The target is a DUF3873 domain-containing protein from Bacteroidota.

Target sequence: MATRMTINGVSTCTEAGTEKYEKFQTGIGRRRRTLVQYDYRHTDGELFSCVKPTLDECRAARDKWLTAKEGKEDKR

Starting binder, a nanobody numbered sequentially along its chain: QLQLVESGGGLVQAGGSMRLSCAASGSISGYPMGWHRQAPGKQRELVAAIVRHATYYDDSVKGRFTISRDNTKNTVYLQMNSLKVEDTAVYYCARWASIYYGPDYWGQGTQVTVSS

The two are predicted to dock like this:
């Protein structure tokens, strides 16, 4: 079965420089929380994925990942 | 109907390690999977989730627990290291099909007891 974010084990975030995300609930009852499944397809075609409680946290994680990529590229 | 069966629970001393397994009767490929726990007198809470290769951990277990999956075996694992008495709970495997309503399949649970 496919989800909106994944078909046949592959992210549906296919366009370079774009993000896709979706909220999901952690469980049952009053203490359930929302998590965000987040995908970002960078302009070089590499996919960043994470799961965080908020979209802001996902985008912050993406930015850290992008900074780490630039550091690697500079060192080459 | 998908069935999830947990195993690997038991008694362990604090500071020890334990690995839980969740065998699914059908494909789990592409589905978010997770481990929840329910301690005595508390509500069931998320411990860890895995969506494709991305993982999420509750703050109480970060750095100590690792969720993983083997899609060819339809199995999800929870490696638990540096166990604490507070980790004592029934651990449940869960799968999401609809992201709006929480998990749609649950295992029967496996007891983990951490002694001091």
């Amino acid at each position: 079965m496919a989800t909106r974010m994944t078909i046949n084990g592959v992210s549906t975030c296919t366009e370079a420089g774009t993000e896709k995300y979706e909220k999901f609930q952690t469980g049952i009852g009053r203490r359930r929380r929302t998590l965000v499944q987040y995908d970002y397809r960078h302009t070089d075609g590499e996919l960043f994925s994470c799961v965080k409680p908020t979209l802001d946290e996902c985008r912050a994680a993406r930015d850290k990942w992008l900074t780490a990529k630039e550091g690697k590229e500079d060192k080459r | 109907q998908l069935q999830l069966v947990e195993s690997g629970g038991g008694l362990v001393q604090a500071g020890g390690s334990m690995r839980l397994s969740c065998a699914a009767s059908g494909s789990i490929s592409g589905y978010p999977m997770g481990w929840h726990r329910q301690a005595p007198g508390k509500q069931r809470e998320l411990v860890a989730a895995i969506v494709r290769h991305a993982t999420y951990y509750d703050d109480s277990v970060k750095g100590r627990f690792t969720i993983s999956r083997d899609n060819t075996k339809n199995t999800v694992y929870l490696q638990m290291n540096s166990l604490k008495v507070e980790d004592t709970a029934v651990y449940y495997c869960a799968r999401w099909a609809s992201i709006y309503y929480g998990p749609d399949y649950w295992g029967q649970g496996t007891q983990v007891t951490v002694s001091s």

Every structure and outcome here is a computed prediction, and none has been tested in the lab.

## Aspartate at position 99

What does I99->D, in the binder's CDR3 loop, do to the predicted strength of the complex? It strengthens it. The isoleucine rests against target E22, K23 and F24 and shares a backbone hydrogen bond with Q25, whereas the aspartate only grazes target R4.

Next door, however, binder Y100 gains a hydrogen bond to target T3 and packing against T3 and E22, so the benefit may come from the loop settling differently. This variant becomes the working design.

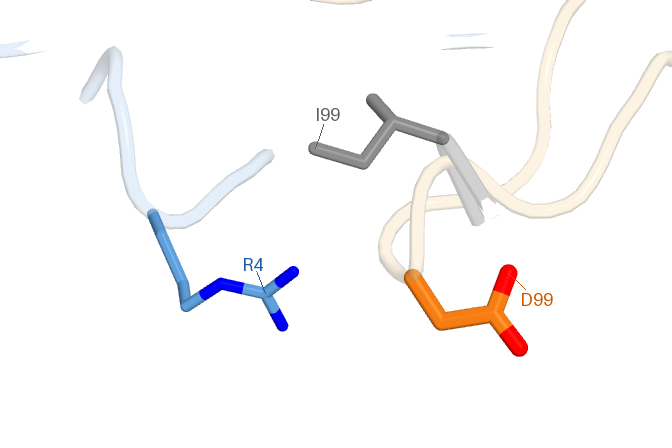
I99->D near target R4, with the old binder overlaid on the new pose, the old side chain in gray, the new one in orange and target residues in blue. Dashes in these pictures mark polar contacts in a single prediction; the description keeps to bonds found in a majority of the models.

## Arginine at position 102

If we swap in G102->R in CDR3, is the binder expected to hold on any differently? Not really. The glycine brushes target Q25 and R32, and the arginine puts a positive charge near that same R32. New contacts from binder S98, Y100 and Y101 to target T3, Q37 and Q25, respectively, may offset the repulsion. The working design keeps G102.

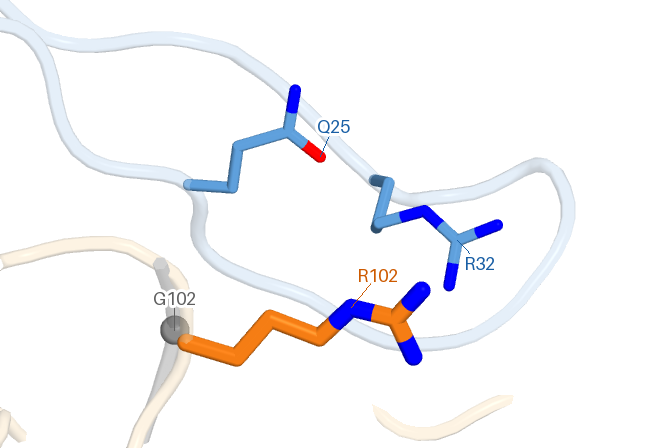
G102->R beside target Q25 and R32.

## Aspartate at position 52

Is R52->D, in CDR2, likely to improve, impair or maintain binding? It is predicted to impair it severely. The arginine forms a salt bridge with target D39, hydrogen bonds to T6, S49 and the M5 backbone, and lies against T6 and S11.

With aspartate, the binder cannot be placed reliably. A short acidic side chain probably falls short of these partners and repels target D39. R52 stays.

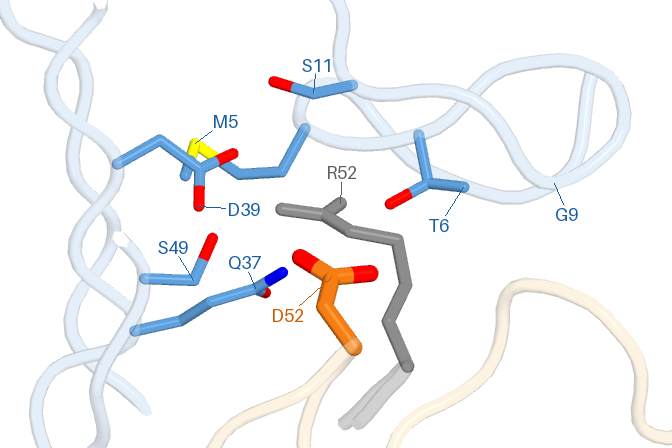
R52->D overlaid on the earlier pose, among target residues including M5, T6, D39 and S49.

## Glutamine at 32, phenylalanine at 54

Does the variant with P32->Q in CDR1 and A54->F in CDR2 show higher predicted affinity than the working design? No, far lower. Binder P32 sits against target F24, and binder A54 against target S49 and C50, but the variant has no dependable bound arrangement.

Glutamine may suit the aromatic F24 poorly, or phenylalanine may be too large for the alanine's space. Neither substitution can be blamed individually, and both are dropped.

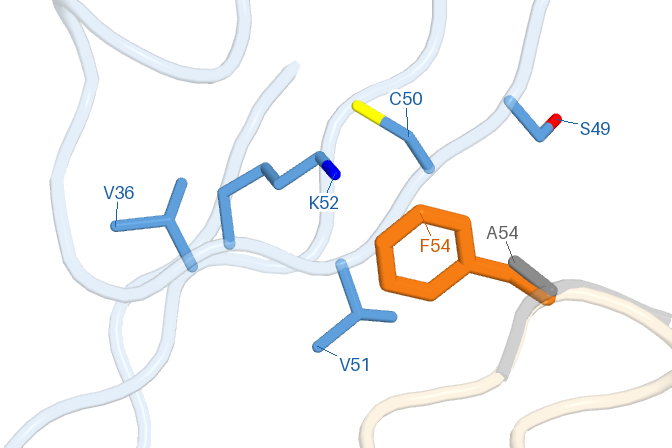
A54->F overlaid on the earlier pose, near target V36, S49, C50, V51 and K52.

## Serine at position 30

What does G30->S, in CDR1, do to the modelled complex? It makes it stronger. Glycine only skims target T3 and T6. Serine hydrogen bonds to the target backbone at M1, N8 and G9, nestles against A2 and T6, and bonds to T3 through its own backbone. Binder Y100 also gains packing with target R4 and a hydrogen bond to the M5 backbone.

A small hydroxyl group seems well suited to the backbone groups available near the target's N-terminus. S30 joins D99 in the working design.

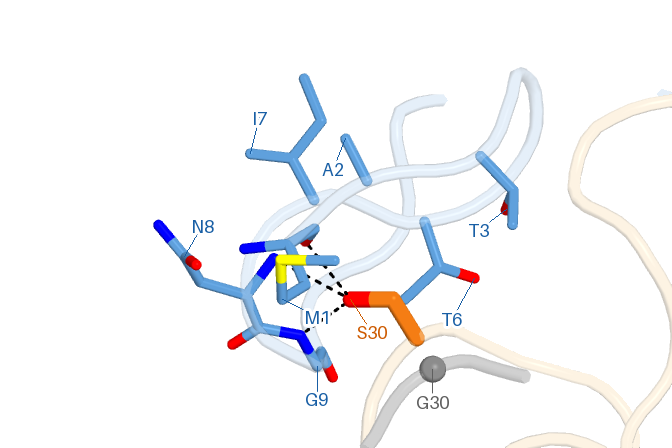
G30->S among target residues including M1, A2, T3, T6, N8 and G9.

## Serine at position 51

With V51->S in CDR2, does the binder's predicted grip change? Yes, it loosens drastically. Binder V51 packs against target F24, Q37 and the target's own V51, and with serine no convincing pose emerges. The smaller, polar side chain probably fails to cover this largely hydrophobic patch. The valine is retained.

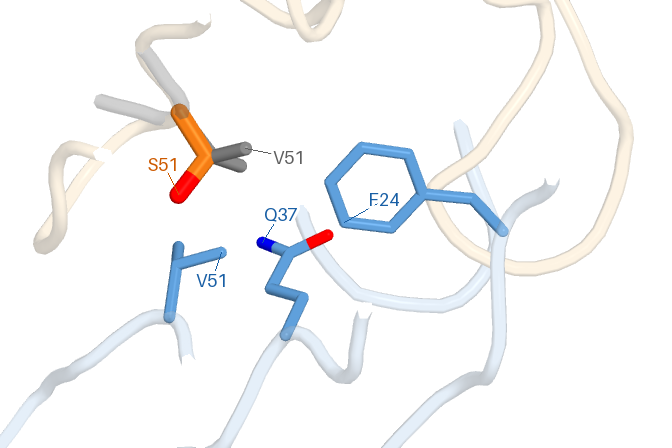
Binder V51->S overlaid on the earlier pose, facing target F24, Q37 and V51.

## Leucine at position 101

Should we expect Y101->L, in CDR3, to improve, impair or maintain binding? The prediction is that it maintains it. Tyrosine and leucine both make only glancing contact with target Q25 and R32, so there seems little to gain or lose. The working design is unchanged.

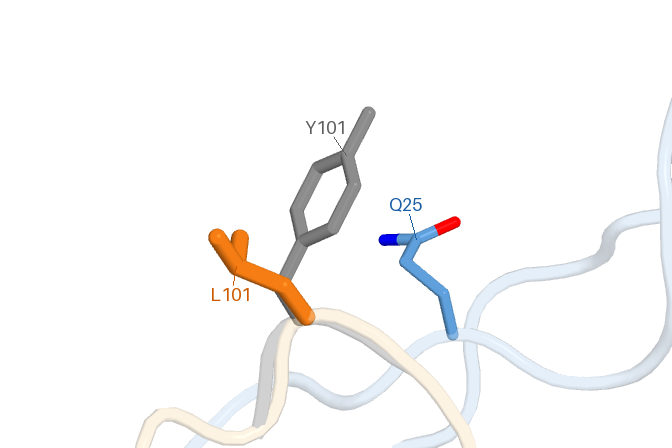
Y101->L next to target Q25.

## Phenylalanine at position 101

Does the Y101->F variant show enhanced affinity in the prediction? No, it is comparable. Without its hydroxyl, the ring still brushes target Q25 but loses its faint contact with R32. The hydroxyl apparently contributes little, and Y101 remains.

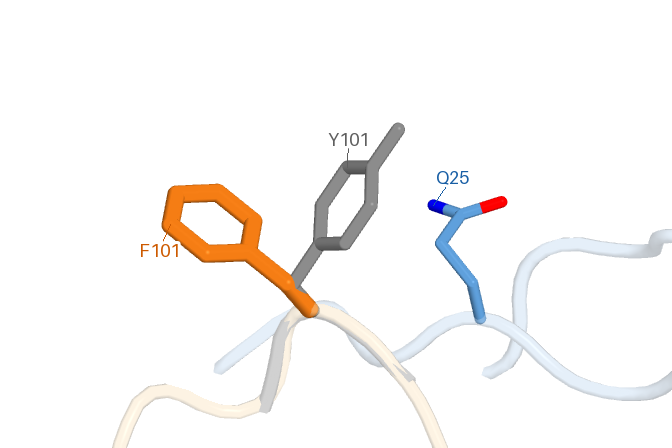
Y101->F alongside target Q25.

## Leucine at position 99

What does D99->L do to the computed strength of the complex? Nothing notable. In the working design, D99 now makes a backbone hydrogen bond to target R4. Leucine trades it for packing against target E22 and F24 and a backbone pairing with Q25.

Meanwhile, binder P32 and V51 lose contact with target F24, and binder H36 shifts its hydrogen bond from the backbone of target G27 to that of T26. The gains and losses plausibly cancel, and D99 stays.

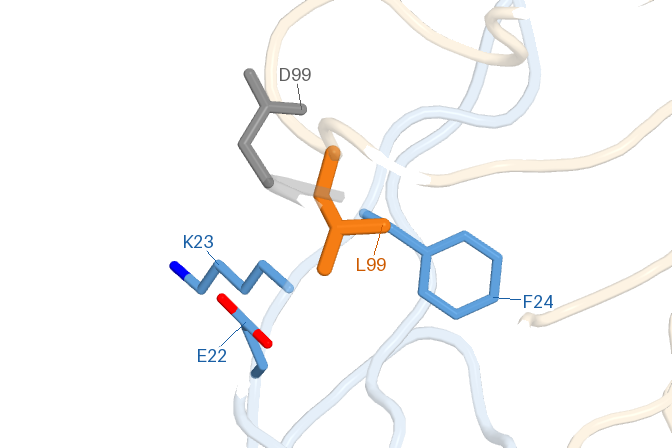
D99->L near target E22, K23 and F24, with the old binder overlaid on the new pose.

## Leucine at position 51

If we swap in V51->L, does the modelled binder hold on any differently? Yes, far less well. Where valine fits against target F24, Q37 and V51, leucine leaves the binder without a trustworthy placement. Both side chains are hydrophobic, which suggests that size and shape matter too: leucine is longer and branches farther from the backbone. The substitution is discarded.

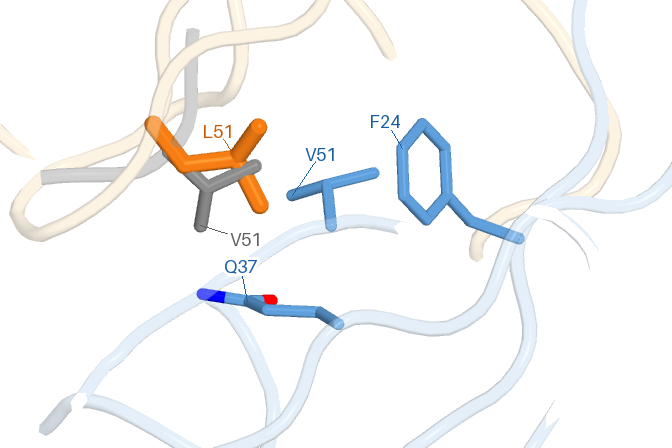
Binder V51->L with target F24, Q37 and V51.

## Asparagine at position 52

Is R52->N likely to help, harm or preserve binding? It is expected to do considerable harm. Arginine's network with target M5, T6, S11, D39 and S49 gives way to slight contact with T6 and G9. Binder D58 also loses its salt bridge to target R33, and binder Y100 its packing with target R4. Asparagine can form hydrogen bonds, but it lacks the charge and presumably the reach. R52 is kept.

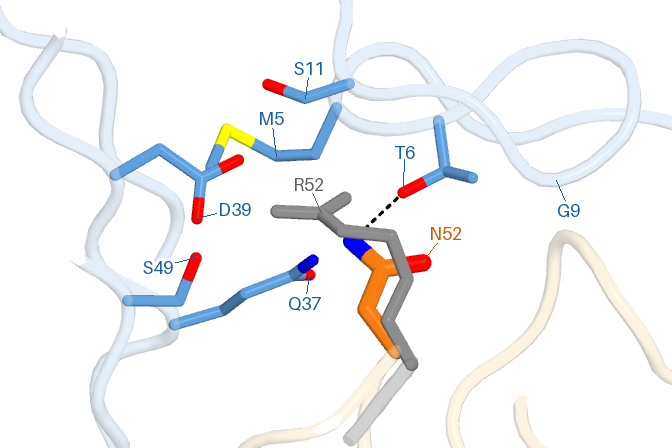
R52->N among target residues including T6, G9, D39 and S49.

## Glutamate at position 51

Does the V51->E variant have better computed affinity than the working design? No, it is greatly diminished. Valine's packing with target F24, Q37 and V51 is replaced by no clear binding mode. Burying a longer, charged side chain there would probably cost both fit and favorable contact with water. Valine stays.

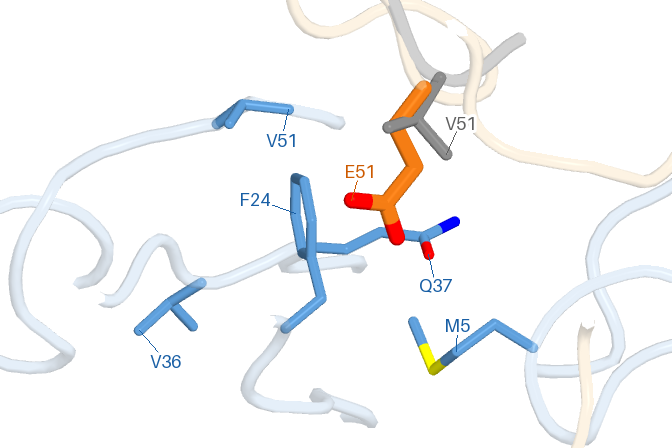
Binder V51->E overlaid on the earlier pose, near target M5, F24, V36, Q37 and V51.

## Leucine at position 56

What does Y56->L, in CDR2, do to the predicted strength of the complex? It weakens it. The tyrosine spans target L35, V51 and P53, while leucine reaches only the first two. Binder P32, D58 and Y100 also lose contacts with target F24, R33 and R4, respectively. The broad ring seems to cover this hydrophobic surface better, and the working design keeps it.

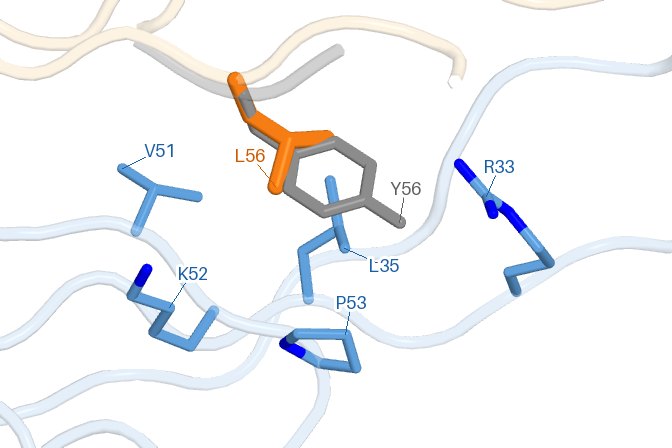
Y56->L beside target R33, L35, V51, K52 and P53.

## Tyrosine at position 52

With R52->Y swapped in, is the binder's hold expected to change? Yes, it becomes much weaker. Yet tyrosine preserves a good deal, hydrogen bonding to target T6, D39 and the M5 backbone and lying against T6 and S11.

The salt bridge to target D39 and the bond to S49 are gone, as are contacts from binder P32 to target F24 and from binder Y100 to target R4 and M5. A neutral hydrogen bond may be a poor replacement for a charge pair. R52 remains.

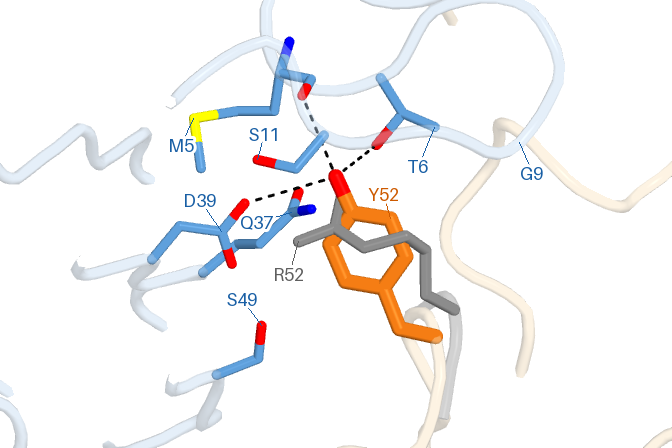
R52->Y among target residues including M5, T6, S11, D39 and S49.

## Aspartate at position 51

Would V51->D improve, impair or maintain binding? It sharply impairs predicted binding, and no reliable pose is found. Aspartate is close to valine in size, so the likely problem is its charge against the patch formed by target F24, Q37 and V51. The variant is set aside.

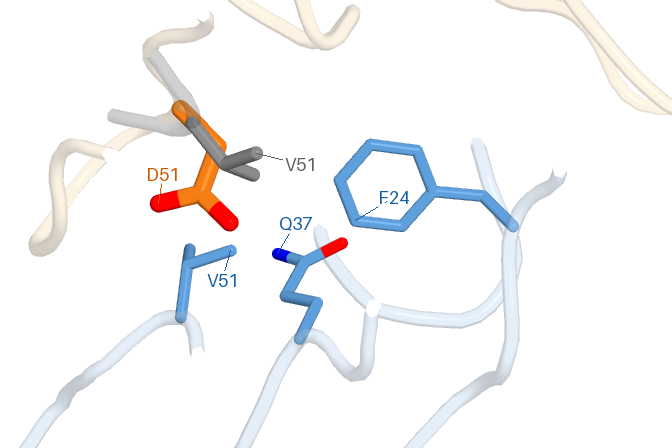
Binder V51->D overlaid on the earlier pose, facing target F24, Q37 and V51.

## Leucine at 30, threonine at 51

Does pairing S30->L with V51->T enhance predicted affinity? No, it falls steeply, and the binder's position becomes uncertain. Leucine has no hydroxyl to offer the target backbone at M1, N8 and G9. Threonine keeps valine's shape but would bring a polar group to target F24, Q37 and V51. Either substitution or both could be responsible, and neither is carried forward.

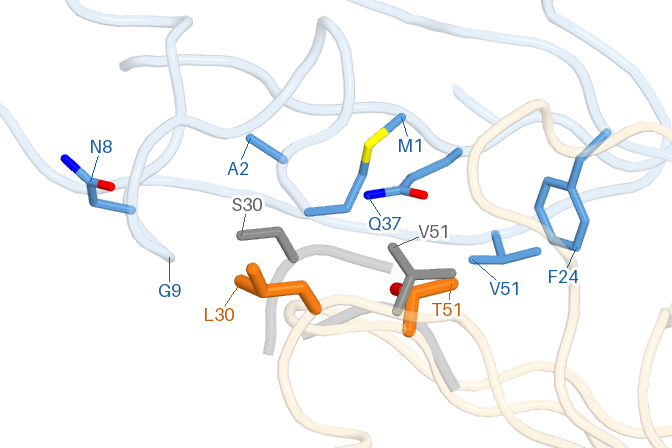
Binder S30->L and V51->T with target M1, A2, N8, G9, F24, Q37 and V51.

## Histidine at position 52

What does R52->H do to the strength of the modelled complex? It weakens it greatly. In place of arginine's salt bridge and surrounding contacts, histidine hydrogen bonds to the backbone of target G9. Binder Y100 also loses its bond to the target M5 backbone. Shorter and usually uncharged, histidine seems unable to pair with target D39 as arginine does, and R52 stays.

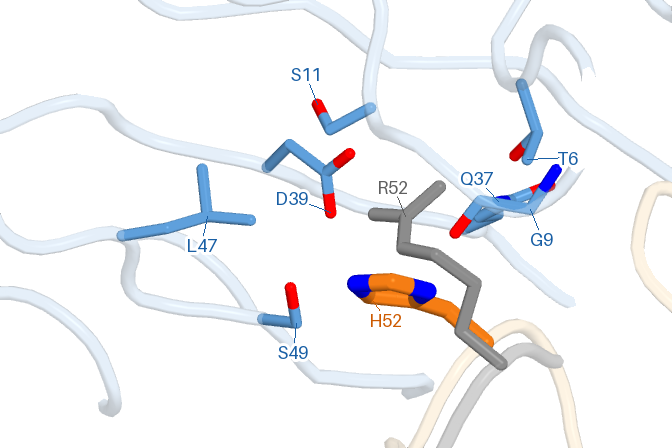
R52->H among target residues including T6, G9, D39 and S49.

## Alanine at position 31

If we swap in Y31->A in CDR1, does the predicted hold change? No, it is about the same as before. The tyrosine leans on target M1 and T3, whereas alanine scarcely reaches T3. Binder S30 picks up packing with target M1, which may compensate. The working design retains Y31.

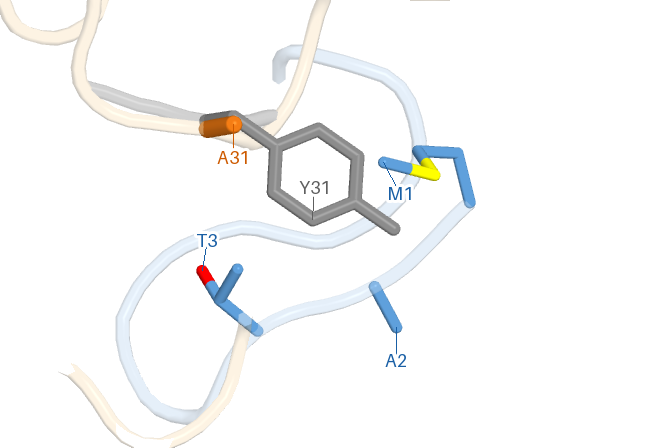
Y31->A beside target M1, A2 and T3.

## Serine at 97, threonine at 99

Are A97->S and D99->T, together in CDR3, likely to improve, impair or maintain binding? They are predicted to improve it. A97 has no consistent target contact, and S97 only grazes target T3. At binder position 99, the backbone bond to target R4 gives way to a hydrogen bond with E22 and packing against E22 and F24.

Binder P32 and W96 lose packing with target F24 and Q25, respectively, and binder Y100 loses its hydrogen bond to target T3. Threonine's hydroxyl and methyl groups plausibly suit a site that is part acidic and part aromatic, but serine could also influence the loop, so the credit belongs to the pair. Both are kept.

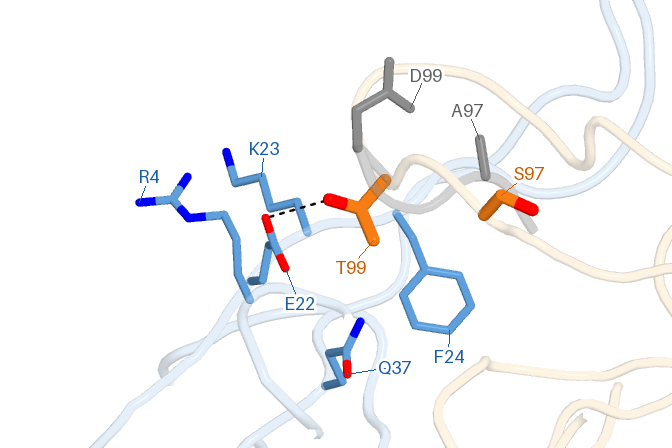
A97->S and D99->T near target R4, E22, K23, F24 and Q37.

## What this target wants

The best design carries G30->S, A97->S and I99->T, the last reached by way of aspartate. It is predicted to bind far better than the starting nanobody, with a confidently modelled interface.

Final sequence: QLQLVESGGGLVQAGGSMRLSCAASGSISSYPMGWHRQAPGKQRELVAAIVRHATYYDDSVKGRFTISRDNTKNTVYLQMNSLKVEDTAVYYCARWSSTYYGPDYWGQGTQVTVSS

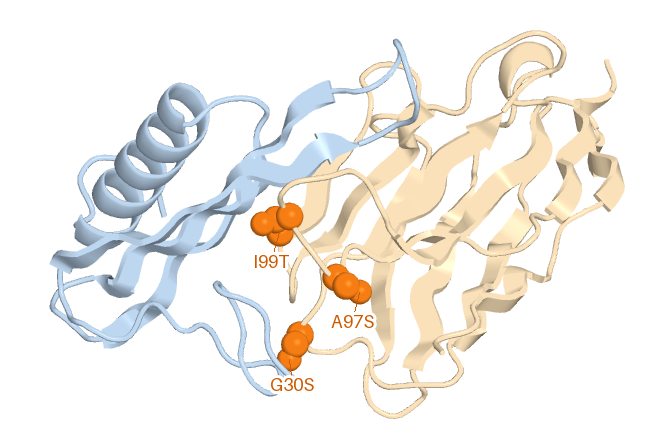
The whole final complex, with the target in pale blue, the binder in pale orange and the side chains that differ from the start as orange spheres.

The predictions are most demanding in CDR2. They favor arginine at binder position 52, apparently for its reach and its charge pairing with target D39, and valine at 51, a compact hydrophobic fit against target F24, Q37 and V51. At binder position 56, they prefer tyrosine's broad ring to leucine across target L35, V51 and P53.

In the other loops, they favor serine at 30, bonding to the target's N-terminal backbone, and serine at 97 together with threonine at 99, which meets target E22 and F24. Binder W96 also lies against target F24 and T26, and framework residues contact target T26, G27, I28 and R31, though no variant tests these positions. The substitutions tried at binder positions 31, 101 and 102 make little difference.

The predictions argue against shorter, neutral or acidic replacements for binder R52, against polar, charged or longer side chains in place of binder V51, and against combining P32->Q with A54->F or S30->L with V51->T.